User: My target is a eukaryotic protein containing a ribosomal protein eL8/eL30/eS12/Gadd45 domain.

Its sequence is: MTEEVNPKAYPLAEQALTSKIMTLIQQAVNYKQLRRGANEATKTLNRGLSEFIVMAADAEPIEIILHLPLLCEDKNVPYVFVRSKQALGRACGVSRPIVACSVTIDEGSQLKSQIVSIQQEIERLLV

The starting antibody Fv is: VH: QVQLVQSGAEVKKPGASVKVSCKASGYTFEKYSLHWVRQAPGQGLEWMGYILPIYDLPKYNEKFKGKATMTSDTSASTAYMELSSLRSDDTAVYYCARRVLRSGAFDYWGQGTTVTVSS VL: DIVMTQSPSTLSASVGDRVTITCKASQSIGTKLAWYQQKPGKAPKLLISDASSLESGVPSRFSGSGSGTEFTLTISSLQPDDFATYFCQQAKISSATFGQGTKLEIK

Co-folded model of the target and the binder:
């Protein structure tokens, strides 16, 4: 289990996309455009405030976050899994594992071009 | 080539049920939501709900809760919609369609299944 | 519920004409609008997504524009193959809603 990715963790970002996502998340923390945790991600989706959702494929049990892909489908929000909740936690600026996070909308954001680029890359995985 | 092939036309009496199938090919079936859209004779298009096969979870238009049941069989790359307690106003063409998440549009459609409910 | 209203319901035109079909949303949908063409006895065919993005294989005489609540589909020079019914769809949320359709007829 520790080596194989749960098949329900779809779509899964490969190494290059994972690095781009983690770098953007670190920047989003600094711009106050990041919400940590599955509950916070849910809130941003329900309020229409999310640019995209990142989840950890090694969440145990993974079912605790599977409402997020469904909600993203409902709200037309890109979503993606990365391999490690530990790595996601570090990108989010905390020392604990993070199983989900939300990059939030800010109309004047300096991150917008990077966010759009990542949204497009996620969409290619879903096609 | 993405393709959605639906089961054939059905004629049913009021009170019966019907199960329409939609077999997918040319893409990874379980990883896209598959939607059902109906079109009554001479009418427009009406969204009924979807199944997301990777999670085996449907979502329904409130109007069709209790009428429609949407399921999938990932091993057969096939989605199903069952309509229960059929009435004459359930007469329609029923389409399955694949949704593109980014745009929210339906880029591939099945050929449609005509369900006729008459006494 | 996001109500989509098309106008006109029926449009008569000749080959070579420029035609425009309008779709209005009851609330803002940004650019999340799709246009479909449907011929009798056939499934709808996606023409345009994201209000203005032409789908692969769709002739360049088709174009879309608009954002927010008002959208247009334009056919710049009508061809015989274009006589069909056209639908708009709000694509902002998964519970899709469609316009009532515009039947484009030969004059």
């Amino acid at each position: 289990m520790t080596e194989e990715v749960n098949p329900k963790a779809y779509p899964l970002a490969e190494q290059a996309l994972t690095s781009k996502i983690m770098t953007l998340i670190q920047q989003a923390v600094n711009y106050k455009q990041l919400r940590r945790g599955a509950n916070e991600a849910t809130k941003t989706l329900n309020r229409g405030l999310s640019e995209f959702i990142v989840m950890a494929a090694d969440a145990e049990p993974i079912e605790i976050i599977l409402h997020l892909p469904l909600l993203c489908e409902d709200k037309n929000v890109p979503y993606v899994f990365v391999r490690s909740k530990q790595a996601l936690g570090r990108a989010c600026g905390v020392s604990r594992p993070i199983v989900a996070c939300s990059v939030t909308i800010d109309e004047g954001s300096q991150l917008k071009s990077q966010i759009v680029s990542i949204q497009q890359e996620i969409e290619r995985l879903l096609v | 080539q993405v393709q959605l092939v639906q089961s054939g036309a059905e004629v049913k009496k009021p009170g019966a049920s019907v199960k329409v199938s939609c077999k997918a090919s040319g893409y990874t079936f379980e990883k896209y939501s598959l939607h059902w859209v109906r079109q009554a004779p001479g009418q427009g298009l009406e969204w009924m709900g979807y199944i997301l096969p990777i999670y085996d979870l449907p979502k329904y238009n409130e109007k069709f809760k209790g009428k429609a049941t949407m399921t999938s069989d990932t091993s057969a790359s096939t989605a199903y919609m069952e309509l229960s307690s059929l009435r004459s106003d359930d007469t329609a063409v029923y389409y399955c369609a694949r949704r593109v998440l980014r745009s929210g549009a339906f880029d591939y459609w099945g050929q449609g299944t005509t369900v006729t409910v008459s006494s | 519920d996001i109500v989509m209203t098309q106008s006109p319901s029926t449009l008569s035109a000749s080959v070579g004409d420029r035609v425009t079909i309008t779709c209005k949303a009851s609330q803002s949908i940004g650019t999340k609008l799709a246009w479909y063409q449907q011929k009798p006895g056939k499934a709808p065919k996606l023409l345009i997504s994201d209000a203005s993005s032409l789908e692969s294989g769709v002739p360049s005489r088709f174009s879309g524009s608009g954002s927010g609540t008002e959208f247009t589909l334009t056919i710049s020079s009508l061809q015989p193959d274009d006589f069909a019914t056209y639908f708009c769809q709000q694509a902002k949320i998964s519970s899709a809603t469609f316009g009532q359709g515009t039947k484009l007829e030969i004059k």

What site does it recognize?

Model: The site combines acidic E73, D74 and E123 with hydrophobic Y10, L66, L70, Y79, L126 and V127. Structures and binding changes alike come from computational prediction, not measurement. Numbering is sequential along each chain, and residues without a chain label are the target's. Each mutant is built on and compared with the reference, the best design so far.

User: Heavy-chain K31 rests against Y10, and heavy-chain Y32 hydrogen-bonds to the L126 and V127 backbones. Do heavy-chain K31R and Y32D make the association less stable?

Model: Yes, predicted stability falls. The arginine keeps the Y10 contact, but the aspartate only grazes L126, so losing the tyrosine is the likelier cause.

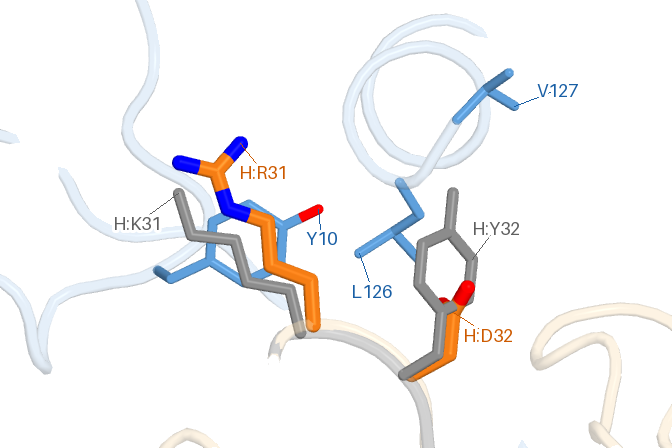
Heavy-chain K31R and Y32D near Y10, L126 and V127, with old side chains gray, new ones orange and target residues blue. These views use one predicted model apiece and draw its polar contacts as dashes; some don't hold up in repeat predictions, and the text doesn't count them.

User: Heavy-chain Y50 and K59 engage D74, while heavy-chain I54 and R102 touch Y10 and E123, respectively. Is the binder improved by heavy-chain Y50R, I54M, K59A and R102T?

Model: It appears not; predicted binding worsens greatly. No reliable pose emerges, so blaming the replacement of D74's partners is only a guess.

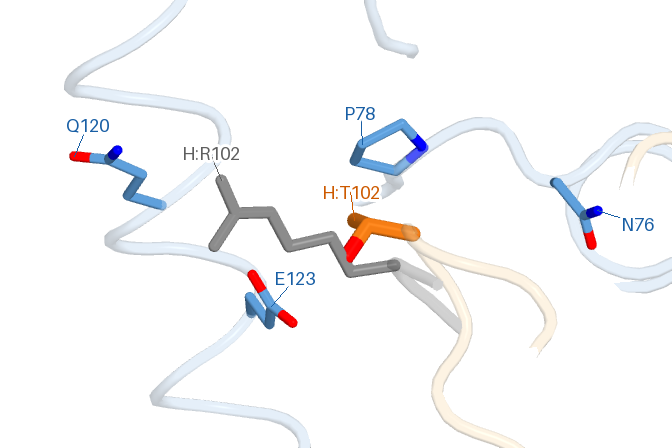
Heavy-chain R102T near N76, P78 and E123.

User: Heavy-chain Y32 holds L126 and V127, and light-chain S94 hydrogen-bonds to D74. Would binding be better or worse after heavy-chain Y32H and light-chain S94R?

Model: Much worse, the prediction suggests. The pose is too uncertain to show which mutation is responsible.

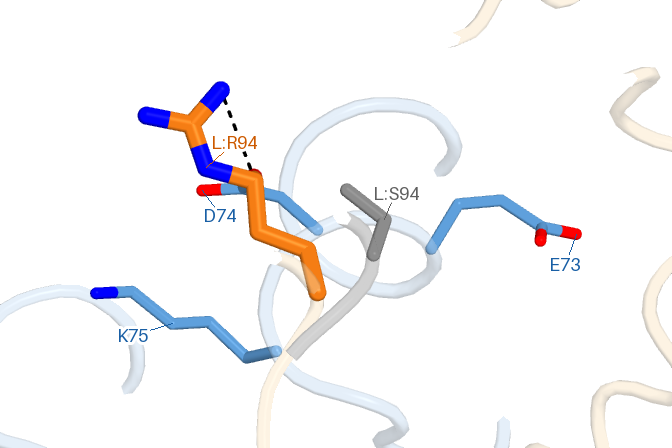
Light-chain S94R near E73, D74 and K75.

User: Heavy-chain L101 lies against E73, N76 and Y79. Does heavy-chain L101F destabilize the association?

Model: No, it is predicted to become far more stable, and this mutant becomes the reference. Phenylalanine keeps those neighbors and adds V77, P78 and L126. Its larger ring probably fills this largely hydrophobic patch better, outweighing a lost hydrogen bond between light-chain A91 and the target's N76.

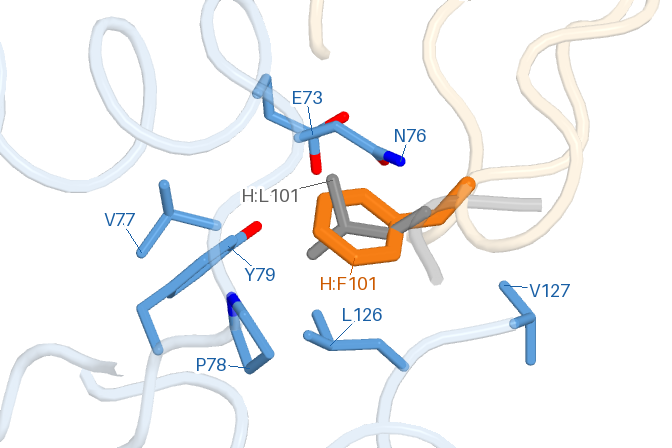
Heavy-chain L101F among V77, P78, Y79 and L126.

User: Light-chain S94 hydrogen-bonds to D74 through both backbone and side chain. Does light-chain S94Y improve the binder?

Model: Apparently not; computed binding drops sharply. Tyrosine leans on D74 and keeps the backbone bond, but loses the side-chain bond. The ring may be too bulky here.

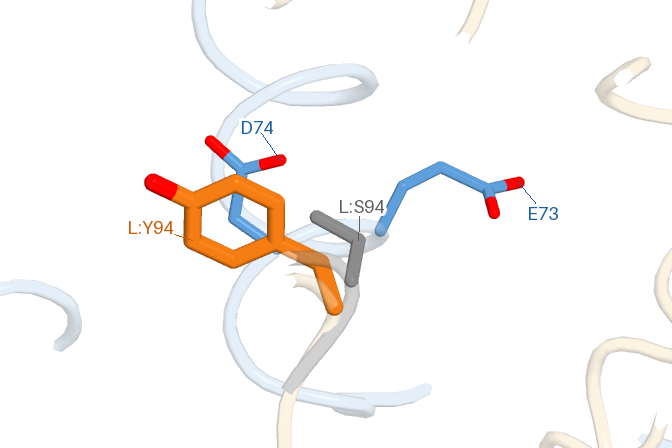
Light-chain S94Y beside E73 and D74.

User: Heavy-chain L57 touches L66 and L70, and light-chain S94 bonds to D74. Would the antibody bind better or worse with heavy-chain L57F and light-chain S94T?

Model: Worse, as modelled. Phenylalanine loses L66, while threonine trades the side-chain bond to D74 for one to the E73 backbone. Either larger residue might fit less well.

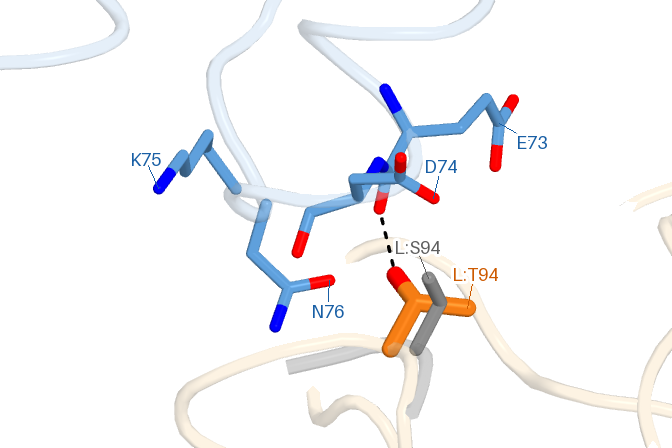
Light-chain S94T near E73, D74 and N76.

User: Heavy-chain K31 touches Y10, heavy-chain L52 and R99 meet E73, and heavy-chain Y55 contacts Y10, L66 and P69. Do heavy-chain K31Y, L52R, Y55K and R99T make the complex less stable?

Model: Yes, far less stable in the prediction. The new arginine forms a salt bridge with E73, replacing that of heavy-chain R99, and the new tyrosine reaches Y10, L126 and V127. However, neither lysine nor threonine keeps a lasting contact, which may outweigh those gains.

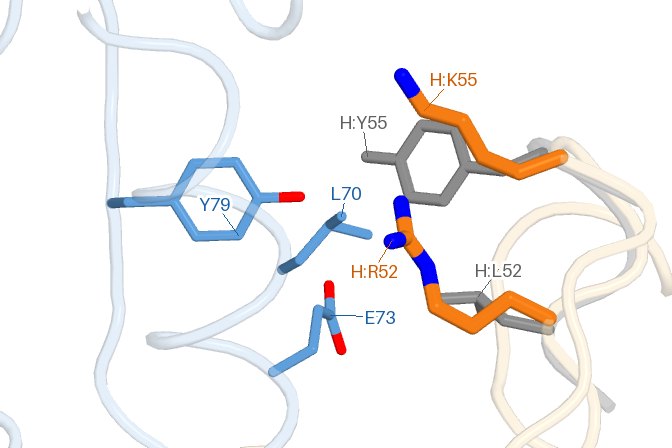
Heavy-chain Y55K and L52R near L70, E73 and Y79, with the old binder overlaid on the new pose.

User: Heavy-chain Y55 bonds to the Y10 backbone and covers L66 and P69. Is heavy-chain Y55I an improvement?

Model: It appears not; predicted binding is about the same, so the reference stays. Isoleucine contacts K8, L66 and L70, and heavy-chain Y50 and L52 also settle against L70. This packing may offset the missing hydrogen bond.

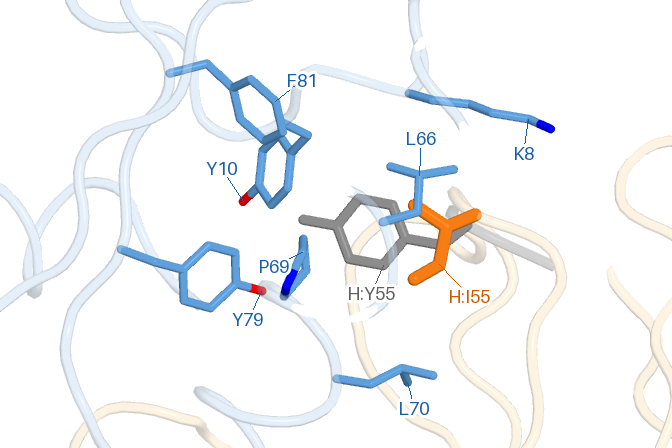
Heavy-chain Y55I near K8, Y10, L66 and L70.

User: Heavy-chain I54 touches Y10, and heavy-chain R102 forms a salt bridge with E123. Would the binder bind better or worse after heavy-chain I54V and R102K?

Model: Better, by prediction, and both join the reference. Valine still touches Y10, while lysine only brushes N76, E123 and V127. These contacts do not explain the gain.

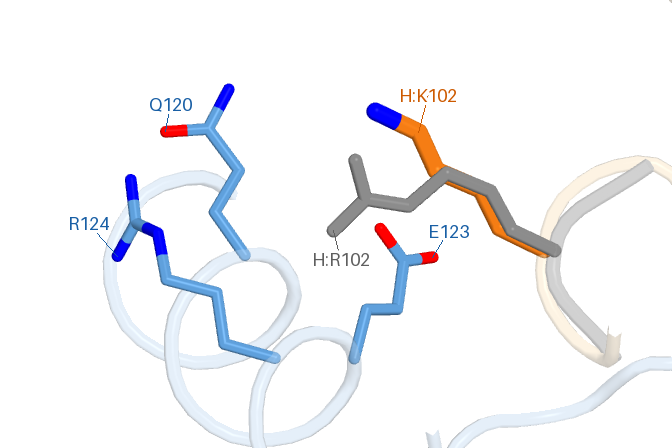
Heavy-chain R102K near Q120, E123 and R124.

User: Heavy-chain S33 hardly reaches E73, and light-chain I93 skims D74. Do heavy-chain S33R and light-chain I93T weaken the association?

Model: No, modelled stability rises, and both are carried forward. Arginine forms a salt bridge with E73 and a hydrogen bond to the L126 backbone, while threonine stays peripheral. A long, positive side chain reaching an acidic one plausibly explains the gain, though neither mutation is tested alone.

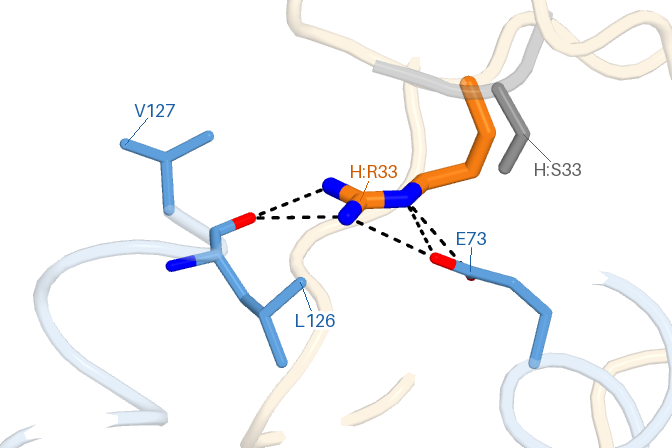
Heavy-chain S33R near E73, L126 and V127.

User: Heavy-chain L52 sits against L70 and E73, and heavy-chain R99 now only grazes E73 and N76. Do heavy-chain L52F and R99L improve the binder?

Model: It seems not; expected binding weakens. Phenylalanine contacts Y10 instead, the new leucine finds no steady partner, and heavy-chain R33 loses its L126 bond. The ring may disturb the packing around L70.

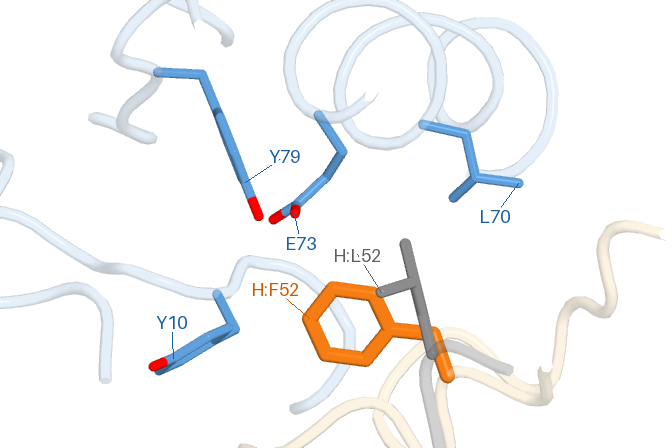
Heavy-chain L52F near Y10, L70 and E73.

User: Heavy-chain R33 links E73 and L126, and light-chain S94 bonds to D74. Better or worse after heavy-chain R33T and light-chain S94L?

Model: Far worse, according to the prediction. Threonine touches E73 without the salt bridge or the L126 bond, and leucine presses against E73 and D74. Lost charge and added bulk could both contribute.

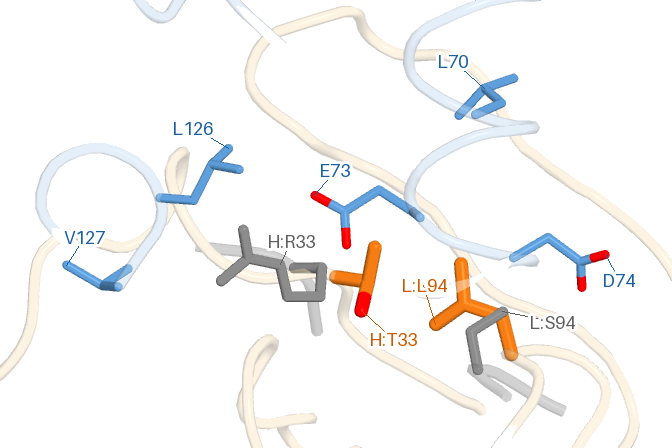
Light-chain S94L and heavy-chain R33T near E73, D74 and L126.

User: Heavy-chain F101 spans E73, N76 through Y79, E123 and L126, whereas light-chain I29 has no consistent contact. Do heavy-chain F101K and light-chain I29L destabilize the complex?

Model: Yes, computed stability falls steeply. Lysine gains a salt bridge with E73 but leaves N76 through Y79, and the leucine remains uninvolved. Charge pairing apparently cannot replace the ring's broad packing.

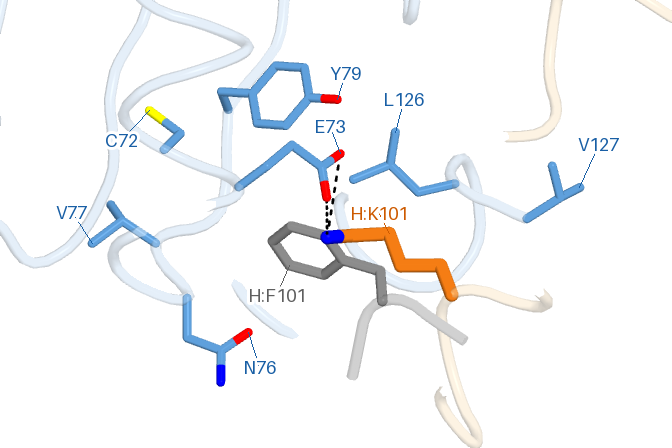
Heavy-chain F101K near E73, N76, Y79 and L126.

User: Heavy-chain K102 touches E123, and light-chain S94 bonds to D74. Is the binder improved by heavy-chain K102N and light-chain S94N?

Model: It appears not; predicted binding declines. The heavy-chain asparagine scarcely reaches E123, and the light-chain one meets E73 and D74 without a hydrogen bond. Losing that bond, or the positive charge near E123, may be the cost.

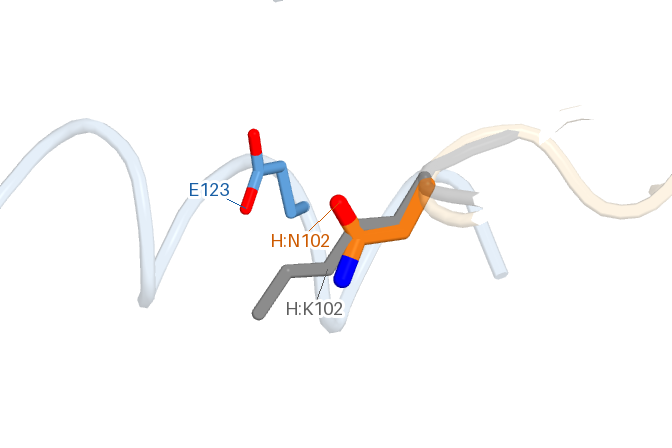
Heavy-chain K102N beside E123.

User: Heavy-chain V54 touches Y10, and heavy-chain F101 covers the patch around Y79. Would binding be better or worse with heavy-chain V54Y and F101Q?

Model: It is predicted to be much worse. Removing the phenylalanine is a plausible cause, but there is no trustworthy pose, and the tyrosine may also matter.

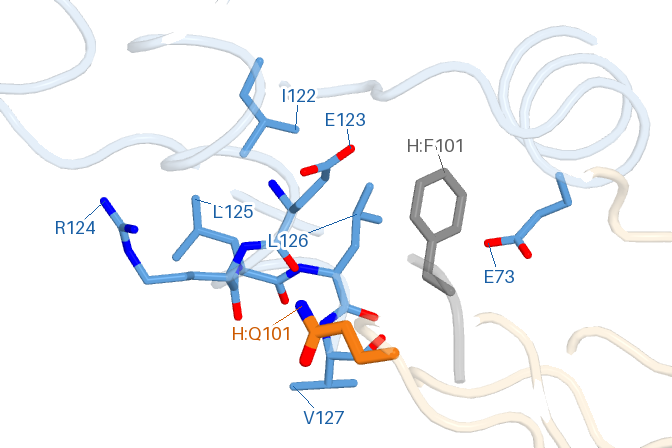
Heavy-chain F101Q near E73, E123 and L126, with the mutant overlaid on the reference pose.

User: Heavy-chain E30 and D56 lack steady contacts, heavy-chain Y32 touches V127, and light-chain S94 bonds to D74. Do heavy-chain E30I, Y32H and D56G with light-chain S94A make the association less stable?

Model: No, predicted stability increases, making this the reference. Histidine keeps V127, isoleucine grazes Y10, and glycine has no steady partner. Alanine nestles against D74 with a backbone hydrogen bond, suggesting that small size matters more than serine's hydroxyl. Removing negative charges facing an acidic site might also help, but no single mutation can take the credit.

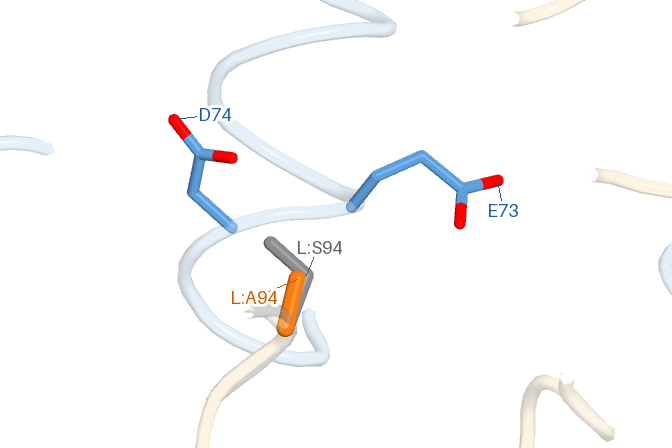
Light-chain S94A beside E73 and D74.

User: Heavy-chain I30 grazes Y10, heavy-chain R33 holds E73, L126 and V127, heavy-chain Y55 contacts K8, Y10, L66 and P69, and heavy-chain F101 covers the Y79 patch. Do heavy-chain I30M, R33K, Y55W and F101D improve the binder?

Model: Apparently not; modelled binding is far weaker, and the pose shifts. Methionine has no lasting contact, lysine keeps only the E73 salt bridge, and tryptophan meets K8, P69, L70 and Y79. Aspartate retains just L126 and V127, and heavy-chain Y50 loses its hydrogen bonds. Placing an acid on a hydrophobic patch near E73 probably contributes.

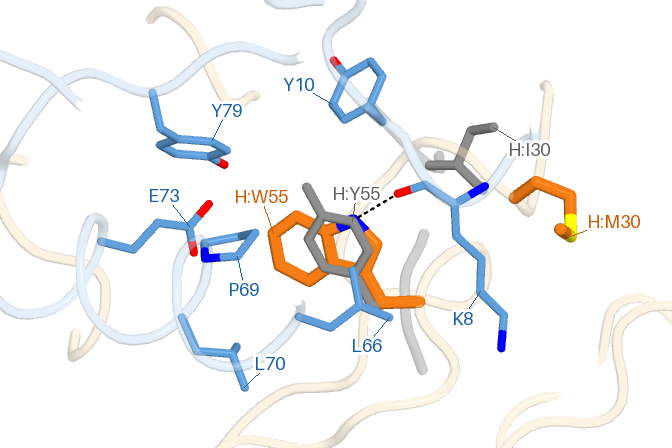
Heavy-chain Y55W and I30M near K8, Y10, P69 and L70.

User: Which design is best overall?

Model: It carries heavy-chain E30I, Y32H, S33R, I54V, D56G, L101F and R102K, plus light-chain I93T and S94A. It is predicted to bind far better than the start, with a confidently modelled interface.

Its sequence is: VH: QVQLVQSGAEVKKPGASVKVSCKASGYTFIKHRLHWVRQAPGQGLEWMGYILPVYGLPKYNEKFKGKATMTSDTSASTAYMELSSLRSDDTAVYYCARRVFKSGAFDYWGQGTTVTVSS VL: DIVMTQSPSTLSASVGDRVTITCKASQSIGTKLAWYQQKPGKAPKLLISDASSLESGVPSRFSGSGSGTEFTLTISSLQPDDFATYFCQQAKTASATFGQGTKLEIK

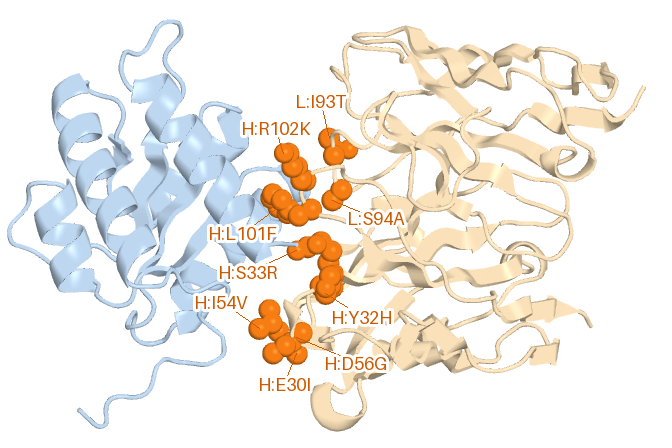
The final complex, with the target pale blue, the binder pale orange and mutated side chains as orange spheres.

User: What does this target want from a binder?

Model: Most clearly, the predictions favor phenylalanine at heavy-chain 101, spreading across N76 through Y79 and L126. They also favor arginine at heavy-chain 33, linking E73 to the target's C-terminal backbone, and a small alanine or serine at light-chain 94 against D74.

Around these, the favored designs keep heavy-chain Y50 and K59 on D74, a positive residue at heavy-chain 102 near E123, leucines at heavy-chain 52 and 57 on L70, and a compact hydrophobic residue at heavy-chain 54 on Y10. Heavy-chain 55 accepts tyrosine or isoleucine, and heavy-chain 32 tyrosine or histidine.

The predictions disfavor bulk at light-chain 94, polar or charged residues at heavy-chain 101, and removing the partners of the target's acidic residues. Most mutations come in groups, so many of these individual preferences remain inferences.